Client: My starting design is an antibody Fv against a FeoA family protein from Massilicoli timonensis. How does it sit?

Target: MRADELASGACAKIAKIDVPAKLHDHFFHQGIYAGAKICFLRCAPLHDPLLFEIEGIFFAIRRKDAHQILLKE

Starting design: VH: QVQLQESGPGLVAPSQSLSITCTVSGFSDTDYAVNWVRQPPGKGLEWLGMIRTSGSTNYNSALKSRLSISKDNSKSQVFLKMNSLHTDDTARYYCARFASMPKNYWGQGTTVTVSS VL: DIVLTQSPASLSASVGETVTITCRASGNLDFLLAWYQQKQGKSPQLLVYYAKWLADGVPSRFSGSGSGTQYSLKINSLQPDDFGSYYCQHISFPQTFGGGTKLEIK

Predicted structure:
């Protein structure tokens, strides 16, 4: 399962983050890594970007990048 | 019911250190980050920092050198320490849980006065 | 660092009027903005998150809008309970608040 596939209000643990290097480094500087809890909250009016909460920090992540965040079963 | 409650010293002398305790109930600080915010009398809100479920922290860059946030999960307590106090640090200090939109939770706040 | 500039700093209005408060950011927020109401002597309370979504229990006469660097809170048909201070907040890192807007009864 990938992060863009979460239902609104659903949470899961991150298994792997395969996003572009700049976004990956941004996550690491914020303390976001495999095993972190990610929750999908809402989308913007045009269904992109998606609002996530990861370890108490809110992120607006485009669907294409959220698709590269693999979740644990 | 979710509650956060601040406990602080009230009055502190300049150049000393401030320590405030946030006691949380109705949720676990292993499940949610806790934030610290202050408000000087008659002025706006200023974010101070946060501690995540993992124990890692982020701080307001302007105050980072004087701040330390820590927690004791076994006591459900989060701690704010601020060194080298000035009279400008006089404020109401809040702890808050910003996660779990569409609702967040704030303590009542505790007033700290920095004065000789 | 992100700076949030609210305008106006203070505003007088009558019950029944419609008011708009703005929050301008020094950089793109990607809708990562919340609005808070604070009544005198009370803790802040969340009104709006992700620029446009109402928090639980907030009346529909409140509405948020905006994108990029420009955001607004609109309050239709002011009620006596709406007077107080309003703050915008960048809800991602770096977290910061706007300077506030004091809404007073005329």
């Amino acid at each position: 399962m990938r992060a863009d596939e979460l239902a609104s209000g659903a949470c899961a643990k991150i298994a792997k983050i395969d996003v572009p290097a700049k976004l990956h480094d941004h996550f690491f500087h914020q303390g976001i890594y495999a095993g972190a809890k990610i929750c999908f909250l809402r989308c913007a009016p045009l269904h992109d970007p998606l609002l996530f909460e990861i370890e108490g920090i809110f992120f607006a992540i485009r669907r294409k990048d959220a698709h590269q965040i693999l979740l644990k079963e | 019911q979710v509650q956060l409650q601040e406990s602080g010293p009230g009055l502190v002398a300049p150049s000393q250190s401030l320590s405030i305790t946030c006691t949380v109930s109705g949720f676990s600080d292993t499940d949610y980050a806790v934030n610290w915010v202050r408000q000087p009398p008659g002025k706006g809100l200023e974010w101070l920092g946060m501690i995540r479920t993992s124990g890692s922290t982020n701080y307001n860059s302007a105050l980072k050198s004087r701040l330390s946030i820590s927690k004791d999960n076994s006591k459900s307590q989060v701690f704010l320490k601020m060194n080298s106090l000035h009279t400008d640090d006089t404020a109401r200090y809040y702890c808050a849980r910003f996660a779990s939109m569409p609702k967040n939770y704030w303590g009542q706040g505790t007033t700290v006065t920095v004065s000789s | 660092d992100i700076v949030l500039t609210q305008s106006p700093a203070s505003l007088s209005a009558s019950v029944g009027e419609t008011v708009t408060i703005t929050c301008r950011a020094s950089g793109n927020l990607d809708f990562l903005l919340a609005w808070y109401q604070q009544k005198q002597g009370k803790s802040p309370q969340l009104l709006v998150y992700y620029a446009k979504w109402l928090a639980d229990g907030v009346p529909s006469r409140f509405s948020g809008s905006g994108s990029g660097t420009q955001y607004s809170l609109k309050i239709n048909s002011l009620q006596p309970d709406d007077f107080g201070s309003y703050y915008c907040q960048h809800i991602s890192f770096p977290q910061t608040f706007g300077g506030g807007t004091k809404l007073e009864i005329k």

Consultant: Structures and binding effects here are model predictions, so experiments might show something different. Numbering is sequential along each chain, with H: for heavy, L: for light and no prefix for the target.

The light chain covers Arg42 to Pro45, Pro49, Leu51 and the strand from Phe58 to Ala60. The heavy chain's CDR-H2 loop meets Gln30 and Glu55 to Ile57, while H:Met101 rests on Phe58.

Client: What about H:N58R with H:S100Q? H:Asn58 grazes Gln30 and Ile57, and H:Ser100 grazes Glu53.

Consultant: The predicted effect is neutral. The arginine brushes His29 to Gly31, and the glutamine brushes Cys11, Cys39, Leu41 and Glu53. Neither longer side chain seems to find a firm partner, and the starting design remains the current lead.

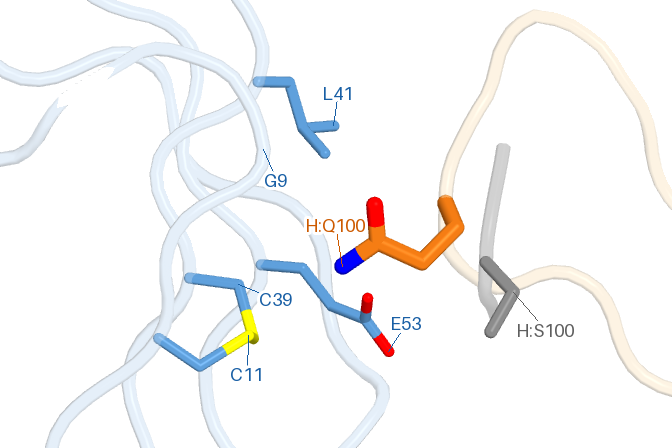
H:S100Q near Cys39, Leu41 and Glu53, with the old side chain gray, the new one orange and target residues blue. Each close-up shows one of several predicted models, with close polar atoms joined by dashes; the text follows the consensus of the predictions, so the two can differ.

Client: And L:Y50K? That tyrosine lies against Arg42, Cys43, Ala44 and Leu51, and hydrogen-bonds to the Pro49 backbone.

Consultant: This candidate is expected to be a weaker binder. It has no reliable pose, so its contacts are unknown. Lysine probably cannot replace the ring's broad packing, and it would bring positive charge near Arg42.

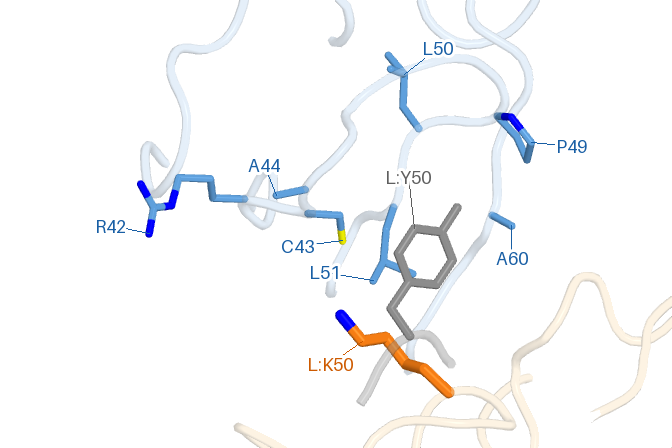
L:Y50K with Arg42, Ala44, Pro49 and Leu51.

Client: Suppose H:A99G and L:I91G come together. H:Ala99 skims Glu53 and Phe58, and L:Ile91 packs against Phe58.

Consultant: The predicted effect is positive, making this the current lead. The pose shifts: L:Gly91 forms a backbone-to-backbone hydrogen bond with Phe58, while H:Gly99 touches the target only lightly. H:Asp31 gains a salt bridge to Lys13, H:Tyr32 a hydrogen bond to Lys37, and H:Ala33 packing against Glu55, although H:Met101 leaves Phe58. Removing bulk may let the Fv settle differently, but neither replacement can be credited alone.

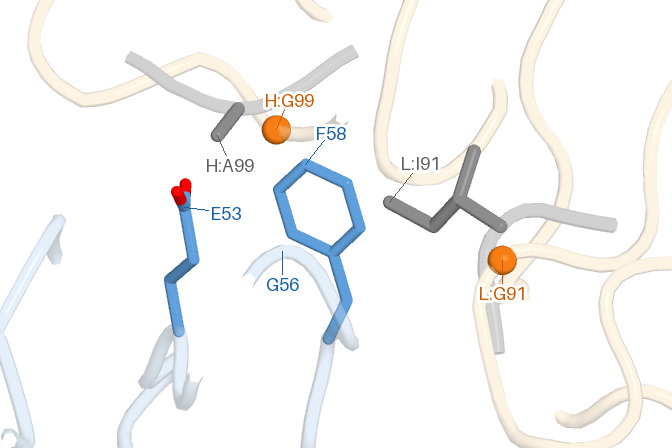
L:I91G and H:A99G with Glu53, Gly56 and Phe58.

Client: In that pose L:Leu32 leans on Phe58. What does L:L32A do?

Consultant: Predicted binding stays about level, and the leucine is kept. Alanine makes no lasting contact and a few others lapse, while H:Thr30 gains a backbone hydrogen bond to Lys13. The leucine's packing appears dispensable.

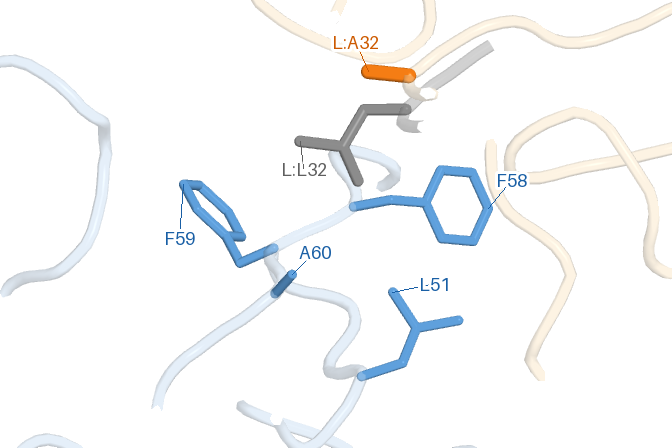
L:L32A with Leu51, Phe58, Phe59 and Ala60.

Client: H:Arg52 packs against Tyr33 and forms a salt bridge with Glu55. How about H:R52K?

Consultant: A weaker binder is expected, so arginine stays. Lysine lies against Glu55 and bonds to the Gln30 backbone, but lacks the salt bridge and the Tyr33 packing. Charge alone seems insufficient: arginine's flat guanidinium group may serve a ring and a carboxylate at once.

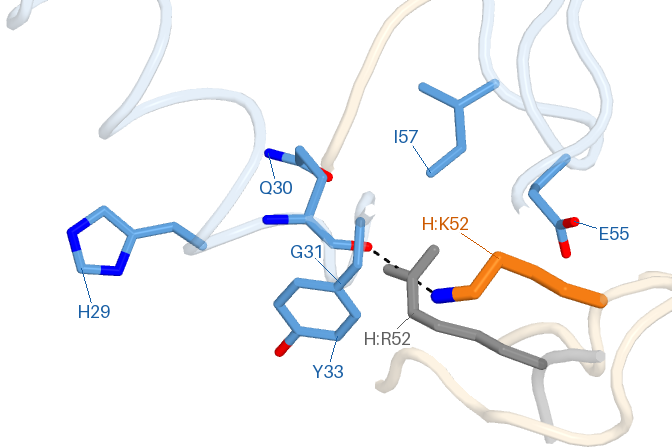
H:R52K with Gln30, Tyr33 and Glu55.

Client: What of L:F93L, where the phenylalanine only brushes His29, Gln30 and Ile57?

Consultant: Essentially no change is predicted, and the current lead stands. Leucine packs against Ile57, while L:Gln95 loses its contact there. Either hydrophobic side chain seems adequate.

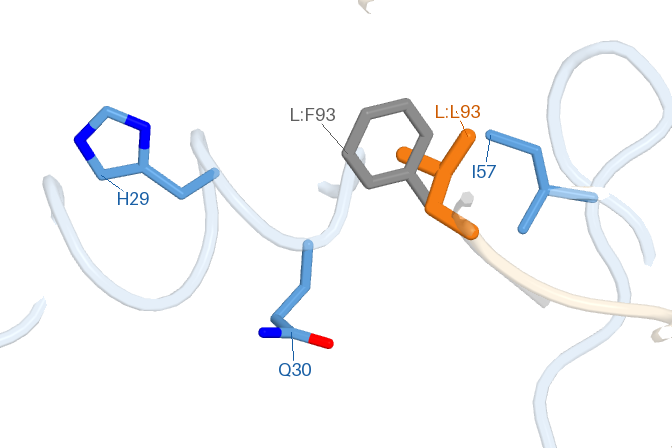
L:F93L with His29, Gln30 and Ile57.

Client: H:Met101 now contacts Gly9, Cys39, Leu41 and Glu53, and its backbone bonds to Glu53. How does H:M101F compare?

Consultant: The predicted effect is negligible, so methionine remains. The ring covers Gly9, Cys11, Cys39 and Leu41, and the backbone bond survives. This largely nonpolar patch apparently accepts either shape.

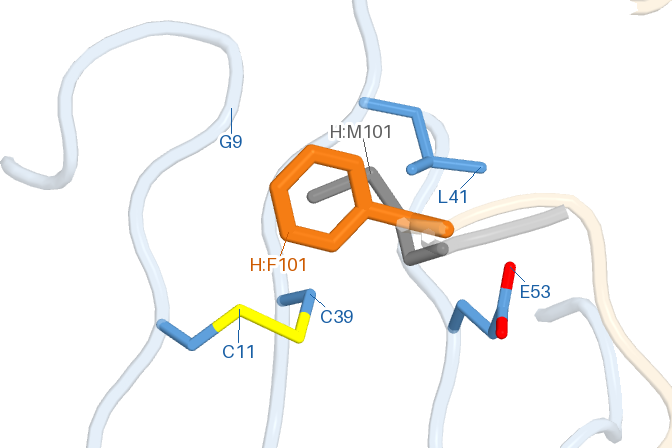
H:M101F with Gly9, Cys11, Cys39, Leu41 and Glu53.

Client: H:Ser56 has no consistent contact with the target. What happens with H:S56R?

Consultant: This candidate is expected to be a stronger binder and becomes the current lead. Arginine packs against Phe28, in the target's helix, and hydrogen-bonds to its backbone. Its length probably bridges a gap that serine cannot.

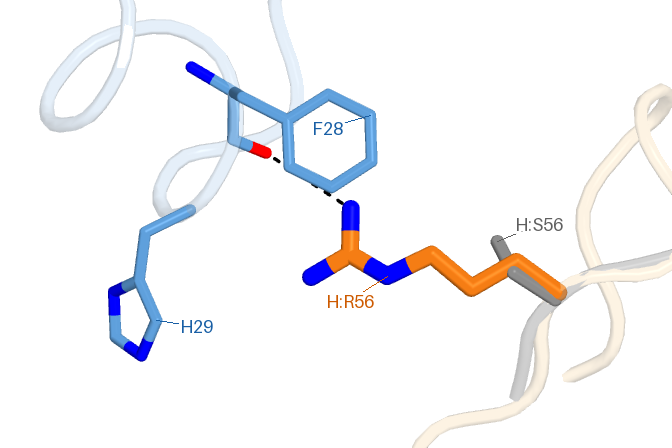
H:S56R with Phe28 and His29.

Client: And H:T53S? The threonine hydrogen-bonds to Tyr33 and Glu55, and also meets Glu55 through packing and a backbone bond.

Consultant: Here the predicted effect is positive, and serine joins the current lead. All those hydrogen bonds persist, while both this residue and H:Arg52 lose packing against Glu55. The contacts don't explain the gain, though shedding a methyl group might ease the fit.

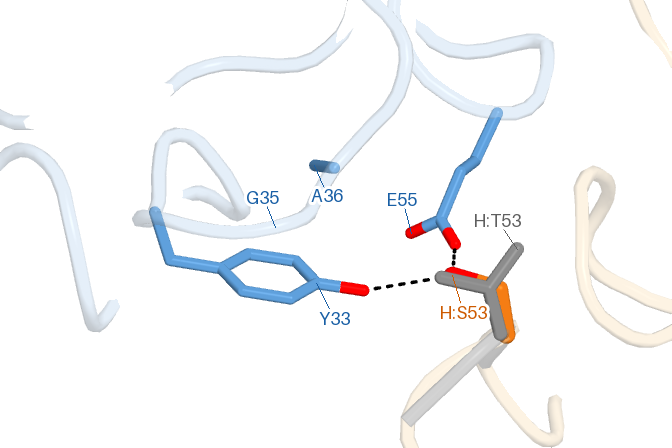
H:T53S with Tyr33 and Glu55.

Client: Consider H:R56G with H:S100D. H:Arg56 holds Phe28, while H:Ser100 packs against Phe58 and bonds to Glu53 through both side chain and backbone.

Consultant: The predicted effect is strongly negative, and neither is adopted. Glycine loses Phe28, aspartate keeps only the backbone bond, and H:Met101 slips off Gly9 and Cys39. Both the missing arginine and repulsion between aspartate and Glu53 could contribute, in unknown shares.

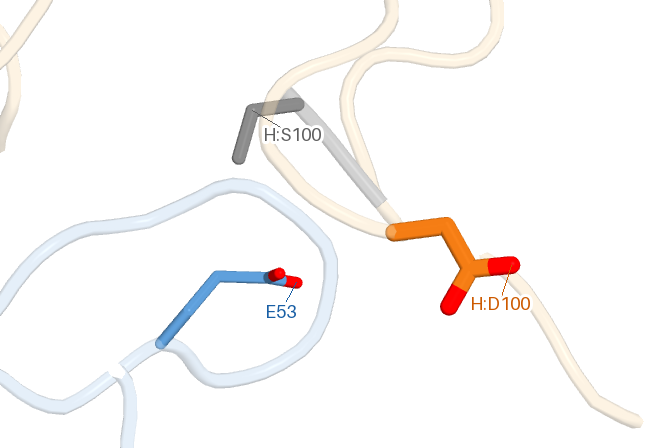
H:S100D beside Glu53, with the old binder laid onto the new pose.

Client: What if H:R56H alone replaces the arginine that packs against Phe28 and bonds to its backbone?

Consultant: Expect a weaker binder, so arginine is retained. Histidine still rests on Phe28 but makes no hydrogen bond, and L:Phe93 loses its packing on Ile57. That suggests arginine's reach to the backbone matters.

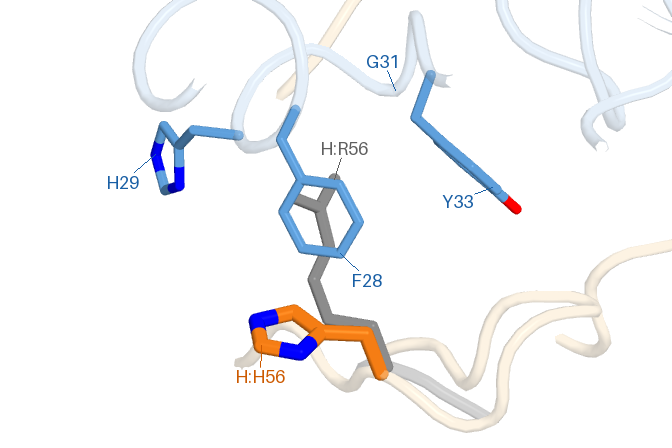
H:R56H with Phe28, His29, Gly31 and Tyr33.

Client: In the current lead, L:Phe93 packs against Gln30 and Ile57. How does L:F93G fare?

Consultant: Its predicted effect is negative, and the phenylalanine stays. Glycine only skims Ile57. Since leucine was tolerated, the position probably needs hydrophobic bulk, though not necessarily a ring.

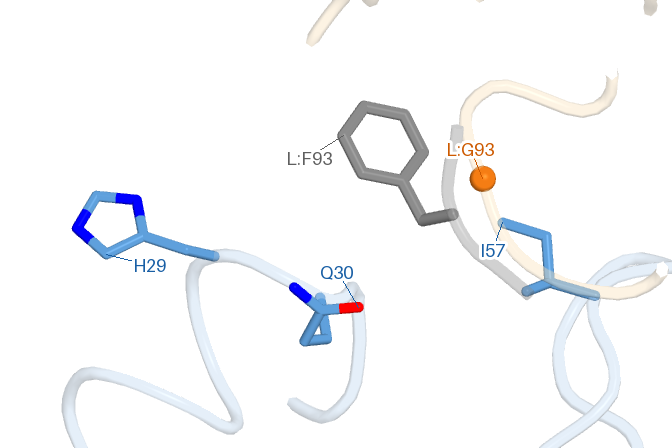
L:F93G with His29, Gln30 and Ile57.

Client: H:Tyr32 hydrogen-bonds to Lys37. What about H:Y32F?

Consultant: That is expected to be a much weaker binder, so it is set aside. Phenylalanine has no lasting contact. Despite some new contacts elsewhere, the salt bridge from H:Asp31 to Lys13 and the bond from H:Ser53 to Tyr33 disappear. Only a hydroxyl is removed, so it likely steadies this whole polar network.

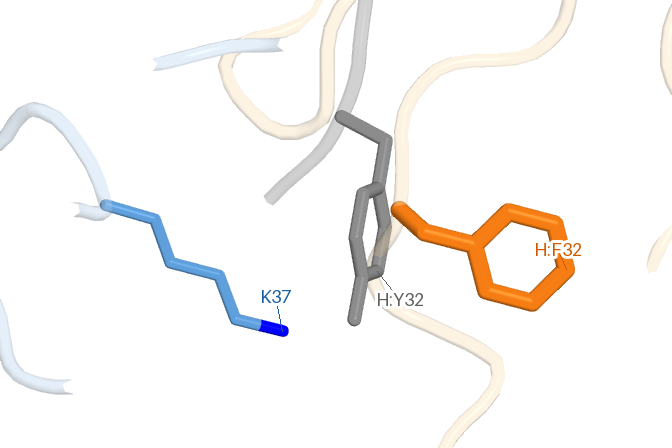
H:Y32F beside Lys37.

Client: And H:F98R, where the phenylalanine lies against Gly56?

Consultant: The predicted effect is markedly negative, leaving the current lead unchanged. Arginine packs against Glu53 and Phe58 instead, with no salt bridge. H:Tyr32 loses Lys37, H:Ala33 loses Glu55 and H:Met50 loses Ile57. A flat ring probably fits closely over the glycine, whereas the long charged chain disturbs the heavy chain's seating.

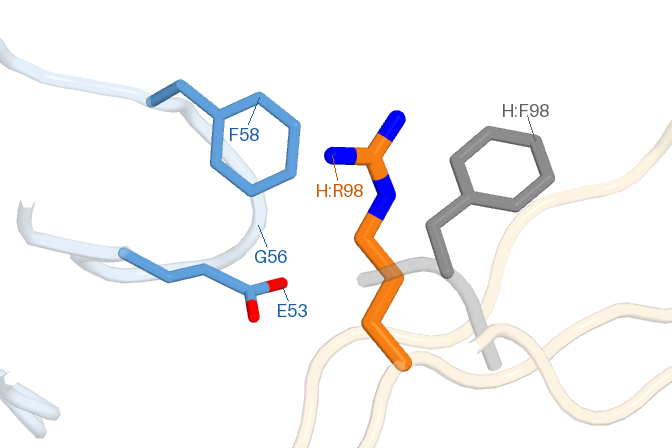
H:F98R with Glu53, Gly56 and Phe58, the old binder laid onto the new pose.

Client: Take H:M101E with L:S92D. The methionine covers Gly9, Cys39, Leu41 and Glu53 and bonds to Glu53 through its backbone. The serine bonds to the Phe58 backbone.

Consultant: A far weaker binder is expected, and both are dropped. No dependable pose emerges. Glutamate would put negative charge on a nonpolar patch beside Glu53, and aspartate cannot donate serine's hydrogen bond. Either or both could be responsible.

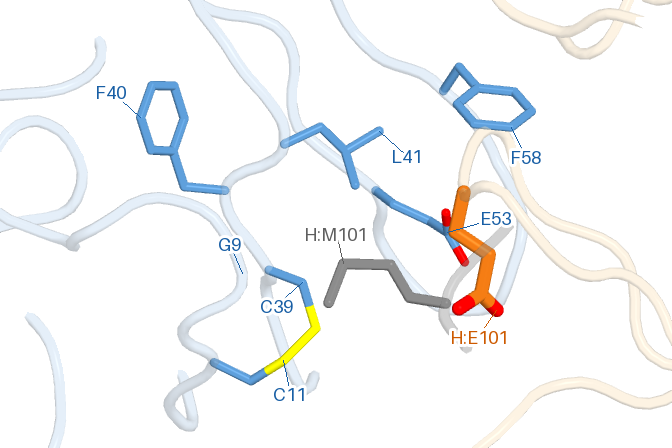
H:M101E with Cys39, Leu41 and Glu53, the variant laid onto the earlier design's pose.

Client: What does L:S92Y do by itself, replacing the serine bonded to the Phe58 backbone?

Consultant: The predicted effect is heavily negative, so serine remains. Tyrosine loses the bond and makes no stable contact of its own. Its hydroxyl probably sits too far out to reach the strand.

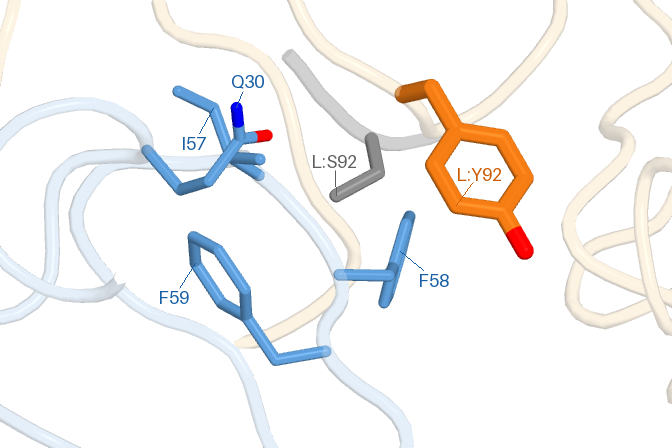
L:S92Y with Gln30, Ile57, Phe58 and Phe59.

Client: Which design comes out best overall?

Consultant: The one carrying H:T53S, H:S56R, H:A99G and L:I91G. It is expected to be a much stronger binder than the starting design, and its interface is predicted with confidence.

Final design: VH: QVQLQESGPGLVAPSQSLSITCTVSGFSDTDYAVNWVRQPPGKGLEWLGMIRSSGRTNYNSALKSRLSISKDNSKSQVFLKMNSLHTDDTARYYCARFGSMPKNYWGQGTTVTVSS VL: DIVLTQSPASLSASVGETVTITCRASGNLDFLLAWYQQKQGKSPQLLVYYAKWLADGVPSRFSGSGSGTQYSLKINSLQPDDFGSYYCQHGSFPQTFGGGTKLEIK

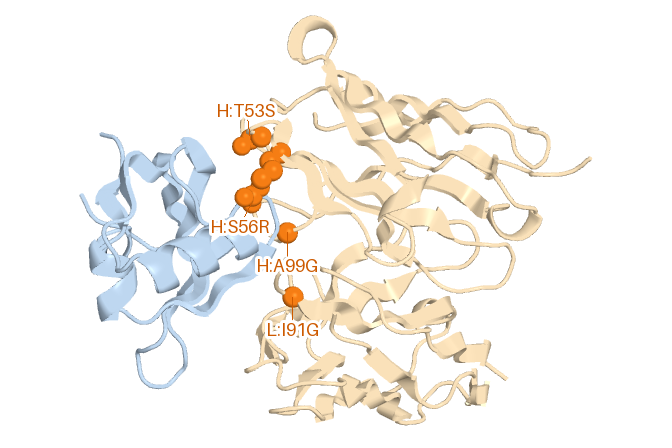
The final complex, with the target pale blue, the binder pale orange and side chains that differ from the start as orange spheres.

Client: So what does this target want from a binder?

Consultant: The predictions favor a close fit along Glu53 to Phe58, with polar anchors around it. For the anchors, they favor H:Tyr32 bonding to Lys37, alongside H:Asp31 at Lys13; H:Arg52 and H:Ser53 engaging Tyr33 and Glu55; and H:Arg56 reaching Phe28. Small residues suit the center: the glycine pair H:Gly99 and L:Gly91, L:Ser92 at the Phe58 backbone, and probably H:Ser100 at Glu53.

For packing, they favor H:Phe98 over Gly56, methionine or phenylalanine at H:101 against Cys39 and Leu41, phenylalanine or leucine at L:93 against Ile57, and, judging from the starting pose, L:Tyr50 at Leu51.

They disfavor removing the H:Tyr32 hydroxyl, shortening either anchoring arginine, putting a large ring at L:92, stripping L:93 to glycine, or exchanging the rings at H:98 and L:50 for positive charges. Acidic residues near Glu53 or the Phe58 backbone also look risky, though that evidence comes only from paired replacements.